# Shaping a minibinder for Azospirillum dCTP deaminase

A lone histidine, whose ring can both pack and hydrogen-bond, stands out among the strands and loops of this site on Azospirillum dCTP deaminase. All structures and binding outcomes here are computed, and none is measured.

Target sequence: MRSKPNSPPLEAQHDHRGQELHPRRKPLTMLLCDTEISLSGIIEPFEEGQVRKAGTSYGLSSYGYDVRLGREFVTIKPTGWALSPDTISEADVMRTEADTFVLHPGAFVLAVTAEYLRMPADVTGLVCDKSSWARCGLSVQNTVLEAGWHGEVTLELHNQSPRPLLLTAGQGIAQVLFVKGMPCATTYADRAGRYQGQRGVTLPRR

Starting 76-residue minibinder: MELTKKEKEFLEAIKKLLKEAKKNKKNKGLADMAQYALDYFEWAYEERDSDNEPFVRGLLNQAITYYEYAKEELEK

Predicted starting complex, target first:
Amino acid sequence: MRSKPNSPPLEAQHDHRGQELHPRRKPLTMLLCDTEISLSGIIEPFEEGQVRKAGTSYGLSSYGYDVRLGREFVTIKPTGWALSPDTISEADVMRTEADTFVLHPGAFVLAVTAEYLRMPADVTGLVCDKSSWARCGLSVQNTVLEAGWHGEVTLELHNQSPRPLLLTAGQGIAQVLFVKGMPCATTYADRAGRYQGQRGVTLPRR
Amino acid sequence: MELTKKEKEFLEAIKKLLKEAKKNKKNKGLADMAQYALDYFEWAYEERDSDNEPFVRGLLNQAITYYEYAKEELEK
Repeated sequence: MRSKPNSPPLEAQHDHRGQELHPRRKPLTMLLCDTEISLSGIIEPFEEGQVRKAGTSYGLSSYGYDVRLGREFVTIKPTGWALSPDTISEADVMRTEADTFVLHPGAFVLAVTAEYLRMPADVTGLVCDKSSWARCGLSVQNTVLEAGWHGEVTLELHNQSPRPLLLTAGQGIAQVLFVKGMPCATTYADRAGRYQGQRGVTLPRR
Repeated sequence: MELTKKEKEFLEAIKKLLKEAKKNKKNKGLADMAQYALDYFEWAYEERDSDNEPFVRGLLNQAITYYEYAKEELEK
């Protein structure tokens, strides 16, 4: 019979450790939903709901987590020679701790999350713009939180608006999506990654 | 509204710093830092009576930050 031959046969698959994966299982790569994020232990402190502060919210969403702005802000001095990741140092920056920071039109600032994140060996994090901020002209650079990394996230913030933006410590500033895959063969810790355990605003390390 | 004594003193310190920073031809960004301190201070003063106290507090902190770092740079 029939007419329609062919789905290809289901074949057994193996993870990076050679373990046979069950036929007809769901794809091994998926975004973590709220219940998975809540149970994961990735984020500390953890807010299970959505909490509004200073006009934006933080906490758990359906398929991501809205992280809070910390109190540390770092700007690059307009002095000196051209920067590169291998030459930038504390001499090139101005650090401040504050409850509020005014980000002028066109300005760039480094900031940090209030949360500490601990990435499992099978989860990658994607830092994304929060839509409410993006519609005010705030750009958050989308960076990757590697599997096995832990630390406070350094944020790269840019104001593309013609008006100043008032950043308030403790408000929701960015969202993180979590993508689960198979456990990687080599974690960030296994590679002795330069940013492991970072706290506060962290400049490029050599 | 009139500046307090402390505010007048800080403003004059910023203006003095800016004048000295403009003399430094080797580090042109230094004058920019001092100018930012002045701009932040003047903006905070203009907004003092607004209902936006967190905005004014942010501006003043940034004025202080730029002033202190520019002063340190000048003293190198």

Each design mutates the parent, the best binder so far. Mutated residues always belong to the binder.

## Design 1

What does Asn27→Asp + Glu73→Asp do?

Prediction: Affinity increases, and this becomes the parent. Loop residue Asp27 rests against target Thr79, which asparagine only grazes, and hydrogen-bonds to target Gly80's backbone. In helix 3, the shorter Asp73 keeps the salt bridge to target Lys77, while binder Lys76 no longer sits near that like charge. Either mutation could be responsible.

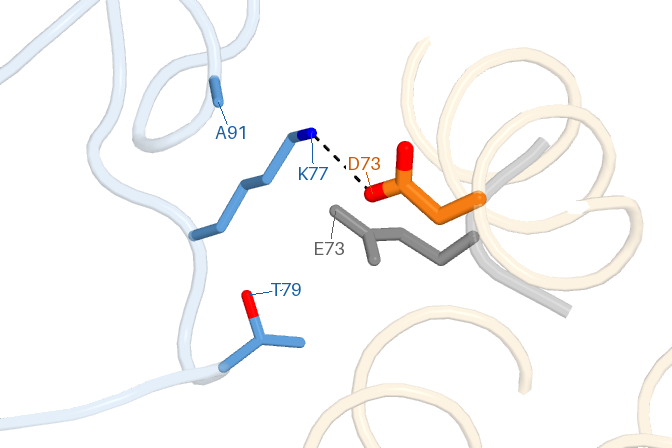
Glu73→Asp, with the old side chain gray, the new one orange, and target Lys77, Thr79 and Ala91 blue. Here and below, any dashes link polar atoms that lie close in one sampled model; the discussion ignores those that don't recur across predictions.

## Design 2

How does Gly29→Asp + Tyr66→Lys fare?

Prediction: It comes out far behind, with no reliable binding pose. In the parent, Gly29 in helix 2 skims target Pro78 and Thr79, and Tyr66 in helix 3 covers target Met94. Charge may suit neither spot.

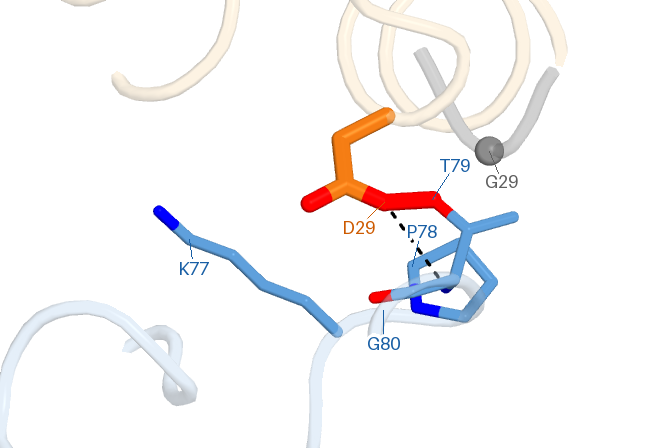
Gly29→Asp beside target Lys77, Pro78, Thr79 and Gly80.

## Design 3

What follows from Phe55→Trp?

Prediction: Affinity decreases. Both rings, in helix 3, touch target Val102, Pro164 and Leu166, so the contacts leave the loss unexplained.

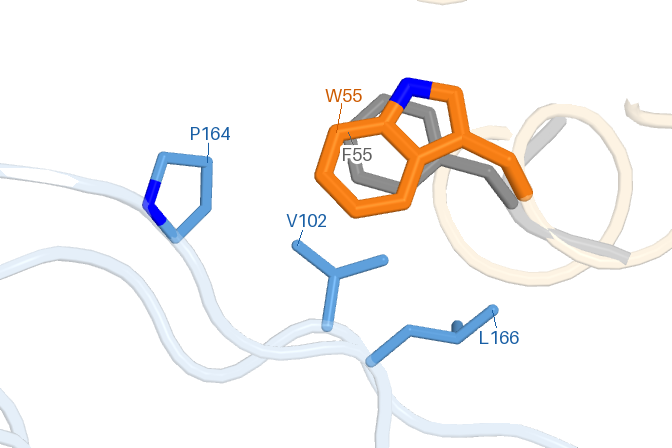
Phe55→Trp with target Val102, Pro164 and Leu166.

## Design 4

What about Met33→Trp + Tyr69→Val?

Prediction: Affinity decreases sharply, and the binder's placement becomes uncertain. Met33 in helix 2 nestles among target Lys77, Pro78 and Met94, where tryptophan may be too bulky. Tyr69 in helix 3 touches Met94 and hydrogen-bonds to target Arg95's backbone, which valine's side chain cannot do.

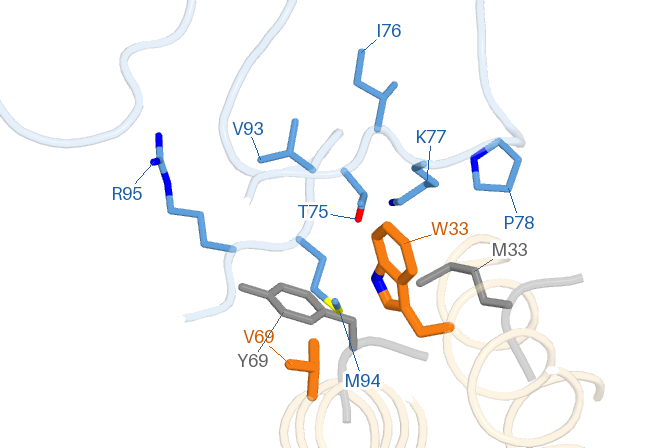
Met33→Trp + Tyr69→Val around target Lys77, Pro78, Met94 and Arg95.

## Design 5

Where does Leu30→Phe + Asn52→Glu land?

Prediction: About level with the parent, which stays. Phenylalanine in helix 2 meets target Thr79 as leucine does, and loop position 52 loses only a glancing touch on target Leu166. Binder Asp32 now reaches target Pro78, without evident net benefit.

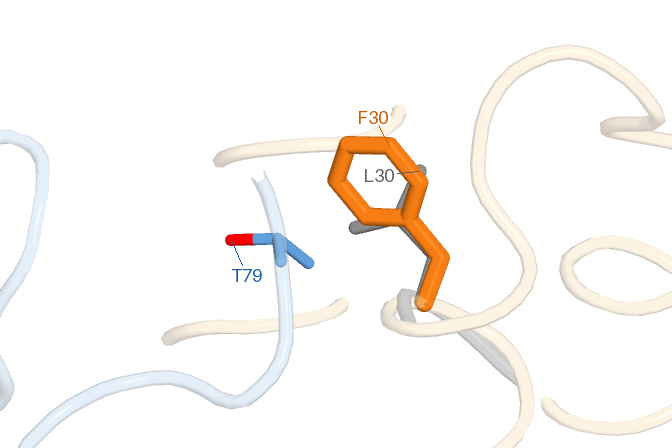
Leu30→Phe beside target Thr79.

## Design 6

What is the effect of Leu59→Tyr?

Prediction: The design comes out ahead and becomes the parent. Tyrosine in helix 3 keeps leucine's contact with target Val102 and extends to target His104, both packing against it and hydrogen-bonding. This apparently outweighs the contacts lost by binder Tyr40 with His104, and by binder Trp43 and Phe55 with target Pro164.

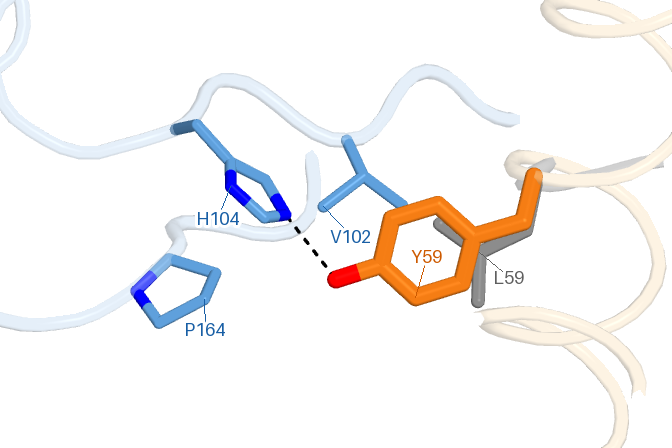
Leu59→Tyr with target Val102, His104 and Pro164.

## Design 7

How does Tyr59→His compare?

Prediction: Affinity decreases. Histidine still touches target Val102 and His104 and keeps the hydrogen bond, so contacts alone do not explain this. Its smaller, more polar ring may cover the surface less well.

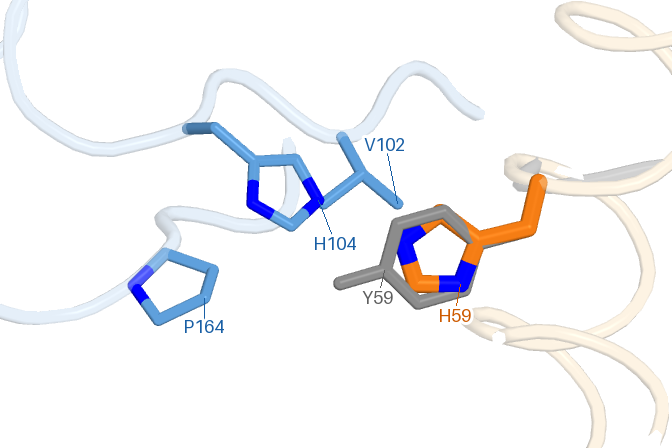
Tyr59→His with target Val102, His104 and Pro164.

## Design 8

What happens with Leu17→Ala + Trp43→Glu?

Prediction: The pair comes out behind. In helix 2, glutamate gives up tryptophan's contact with target His104, and binder Tyr59 loses its hydrogen bond there. Position 17 in helix 1 has no lasting target contact either way, though alanine might loosen the binder's fold.

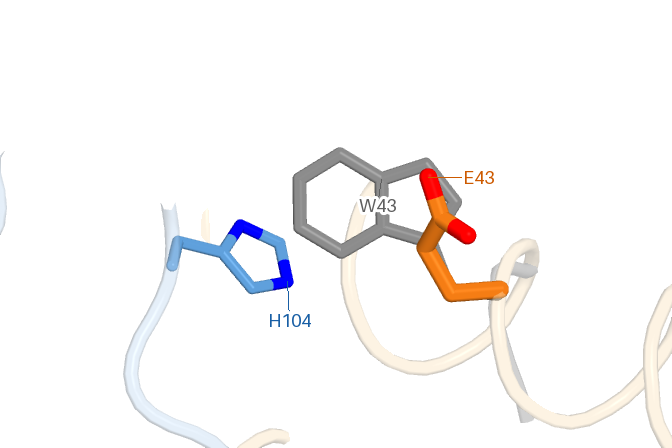
Trp43→Glu near target His104.

## Design 9

What does Asp27→Asn + Asp73→Glu bring?

Prediction: Affinity decreases on restoring these starting residues. The hydrogen bond to target Gly80 disappears, and packing on target Thr79 fades. The salt bridge to target Lys77 survives, but binder Lys76 is again close to that positive charge. This supports Design 1 without separating its mutations.

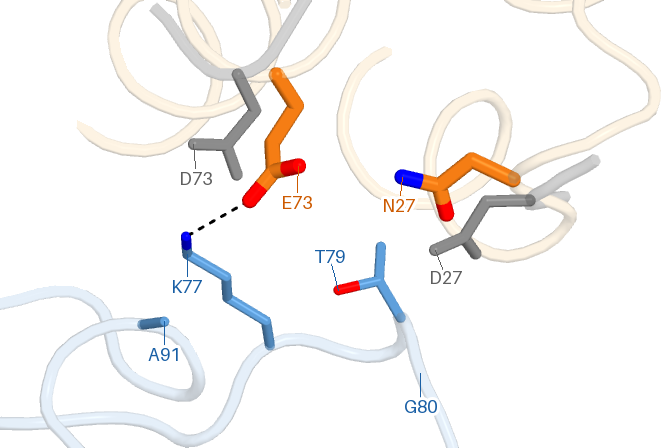
Asp27→Asn + Asp73→Glu with target Lys77, Thr79 and Gly80.

## Design 10

How does Trp43→Arg fare?

Prediction: It comes out behind the parent. Arginine still lies against target His104, while binder Pro54 loses touch with target Leu166. Taken with Design 8, this suggests that a broad aromatic face suits the histidine better than either charge.

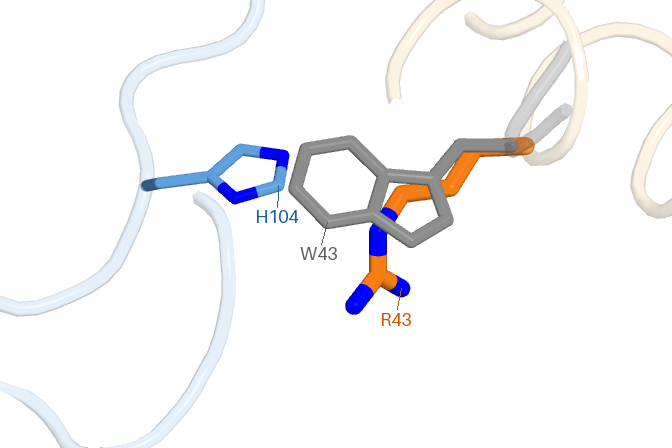
Trp43→Arg near target His104.

## Design 11

What comes of Met33→His?

Prediction: Affinity decreases steeply, and no dependable pose emerges. Flexible, nonpolar methionine probably fits between target Lys77, Pro78 and Met94 in a way that a rigid ring cannot, which could also apply to tryptophan in Design 4.

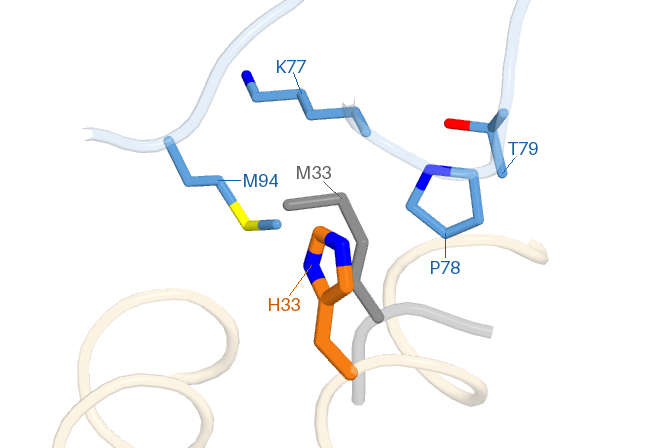
Met33→His among target Lys77, Pro78, Thr79 and Met94.

## Design 12

Where does Asp27→Gln + Leu30→His land?

Prediction: Behind the parent. His30 retains leucine's contact with target Thr79, but Gln27 loses aspartate's hold on target Thr79 and Gly80. That points toward position 27, although the paired change cannot prove it.

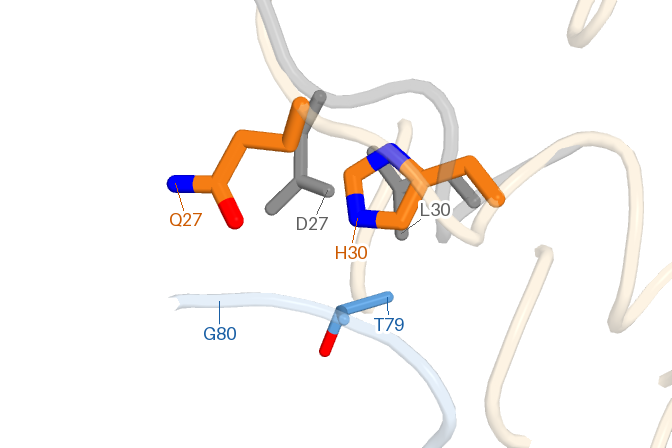
Asp27→Gln + Leu30→His beside target Thr79 and Gly80.

## Design 13

What does Gln62→Phe + Asp73→Trp do?

Prediction: Affinity decreases greatly, leaving the bound arrangement in doubt. On the parent's helix 3, Gln62 touches target Phe101 and hydrogen-bonds to target Val102's backbone, while Asp73 pairs with target Lys77. The aromatic replacements cannot reproduce those polar links, and either loss may matter.

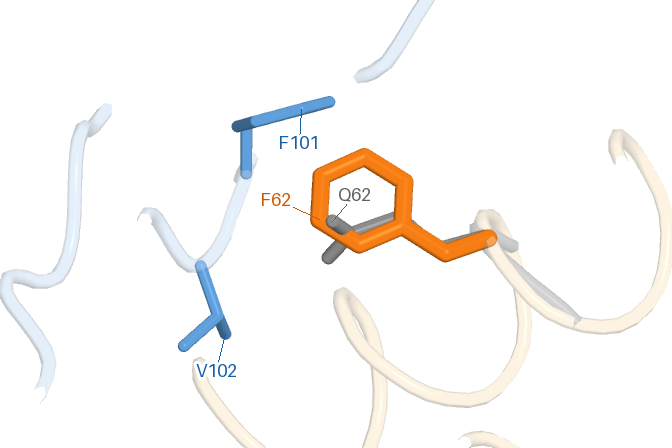
Gln62→Phe, overlaid on the parent's pose, with target Phe101 and Val102.

## Design 14

And Pro54→Tyr?

Prediction: This design comes out far behind and has no convincing pose. Pro54, early in helix 3, touches target Leu166 and makes a backbone hydrogen bond to target Thr100. A large ring may prevent that close approach, or the helix may need proline's shape.

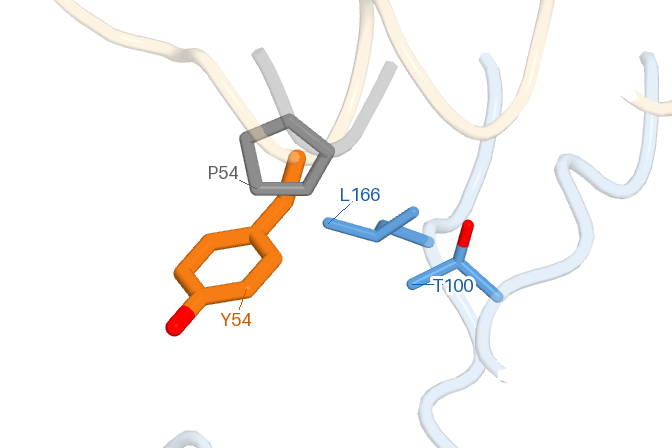
Pro54→Tyr near target Thr100 and Leu166.

## Design 15

What follows from Thr65→Tyr?

Prediction: A large decrease in affinity, with no trustworthy placement. Thr65 in helix 3 hydrogen-bonds to target Thr96. Tyrosine also has a hydroxyl, but holds it much farther out, on a ring that probably crowds the strand.

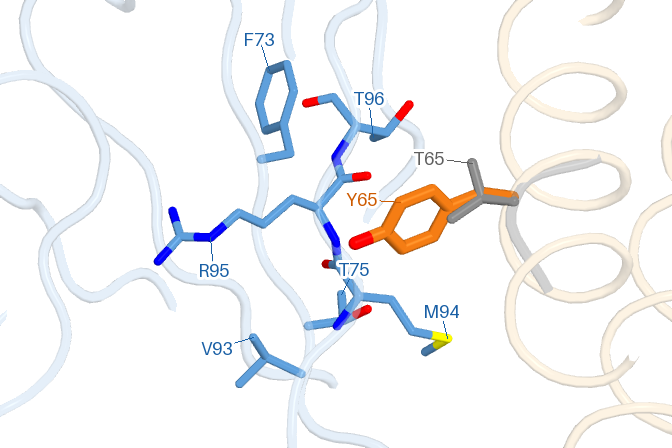
Thr65→Tyr, overlaid on the parent's pose, with target Val93, Met94, Arg95 and Thr96.

## Design 16

How does Arg57→Glu + Tyr69→Arg compare?

Prediction: It comes out far behind, and its pose is unresolved. Arg57 in helix 3 brushes target Asp99 and Thr100, so glutamate might be repelled by the aspartate. Arginine at 69 may disturb tyrosine's contacts with target Met94 and Arg95 and bring positive charge near target Lys77.

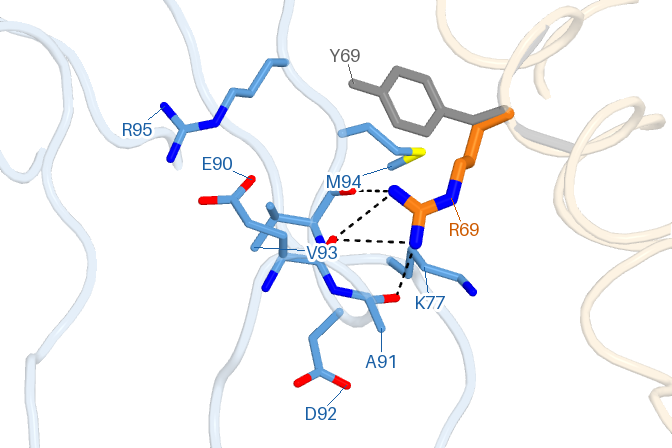
Tyr69→Arg near target Lys77, Met94 and Arg95.

## Design 17

What happens with Gly58→Ala + Tyr59→Met?

Prediction: Affinity decreases. In helix 3, alanine touches target Thr100 and Phe101 but lacks glycine's backbone hydrogen bond to Thr100. Methionine keeps target Val102 and loses target His104. Binder Asn61 also loses its hydrogen bond to target Thr96. Either mutation could contribute.

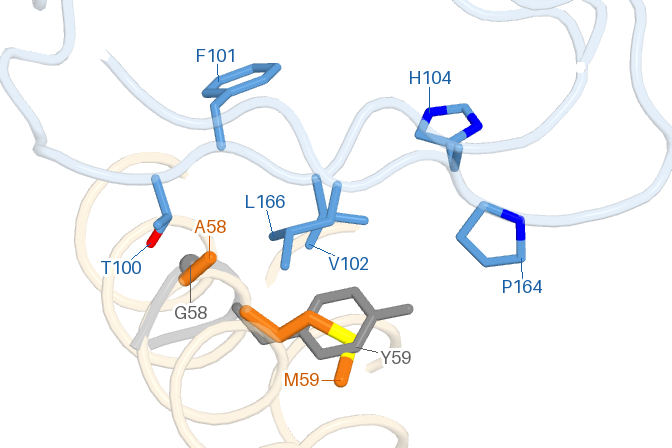
Gly58→Ala + Tyr59→Met with target Thr100, Phe101, Val102 and His104.

## What does this target want from a binder?

Design 6 is the best overall. Carrying Asn27→Asp + Leu59→Tyr + Glu73→Asp, it comes out far ahead of the start in the prediction, with a confidently modelled interface.

Final sequence: MELTKKEKEFLEAIKKLLKEAKKNKKDKGLADMAQYALDYFEWAYEERDSDNEPFVRGYLNQAITYYEYAKEDLEK

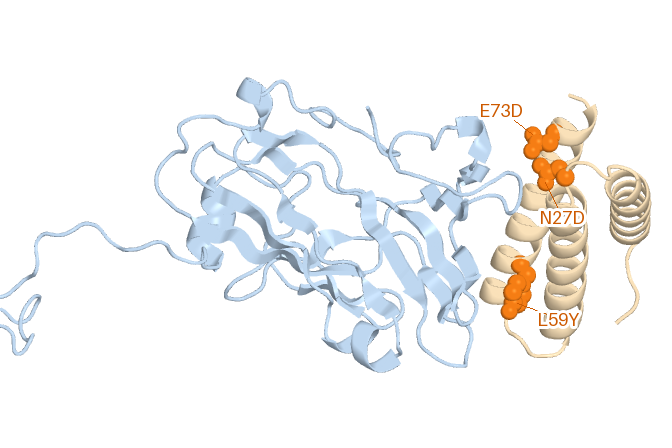
The final complex, with the target pale blue, the binder pale orange, and side chains that differ from the start as orange spheres.

Around target Val102, His104 and Leu166, the predictions favor particular aromatics: tyrosine at binder position 59 to pack and hydrogen-bond, tryptophan at 43 and phenylalanine at 55. Single mutations also support flexible, nonpolar Met33 against target Pro78 and Met94, and compact Pro54 and hydrogen-bonding Thr65 along the strands.

Paired mutations give less certain support to short acids at binder positions 27 and 73, which engage the target loop bearing Lys77 and Gly80. The same caution applies to binder Tyr66 and Tyr69 over target Met94, and to the hydrogen bonds of binder Gly58 and Gln62.

The predictions tolerate the changes at 30 and 52 in Design 5, but disfavor charge at 43 and, most clearly, aromatic rings at 33, 54 or 65.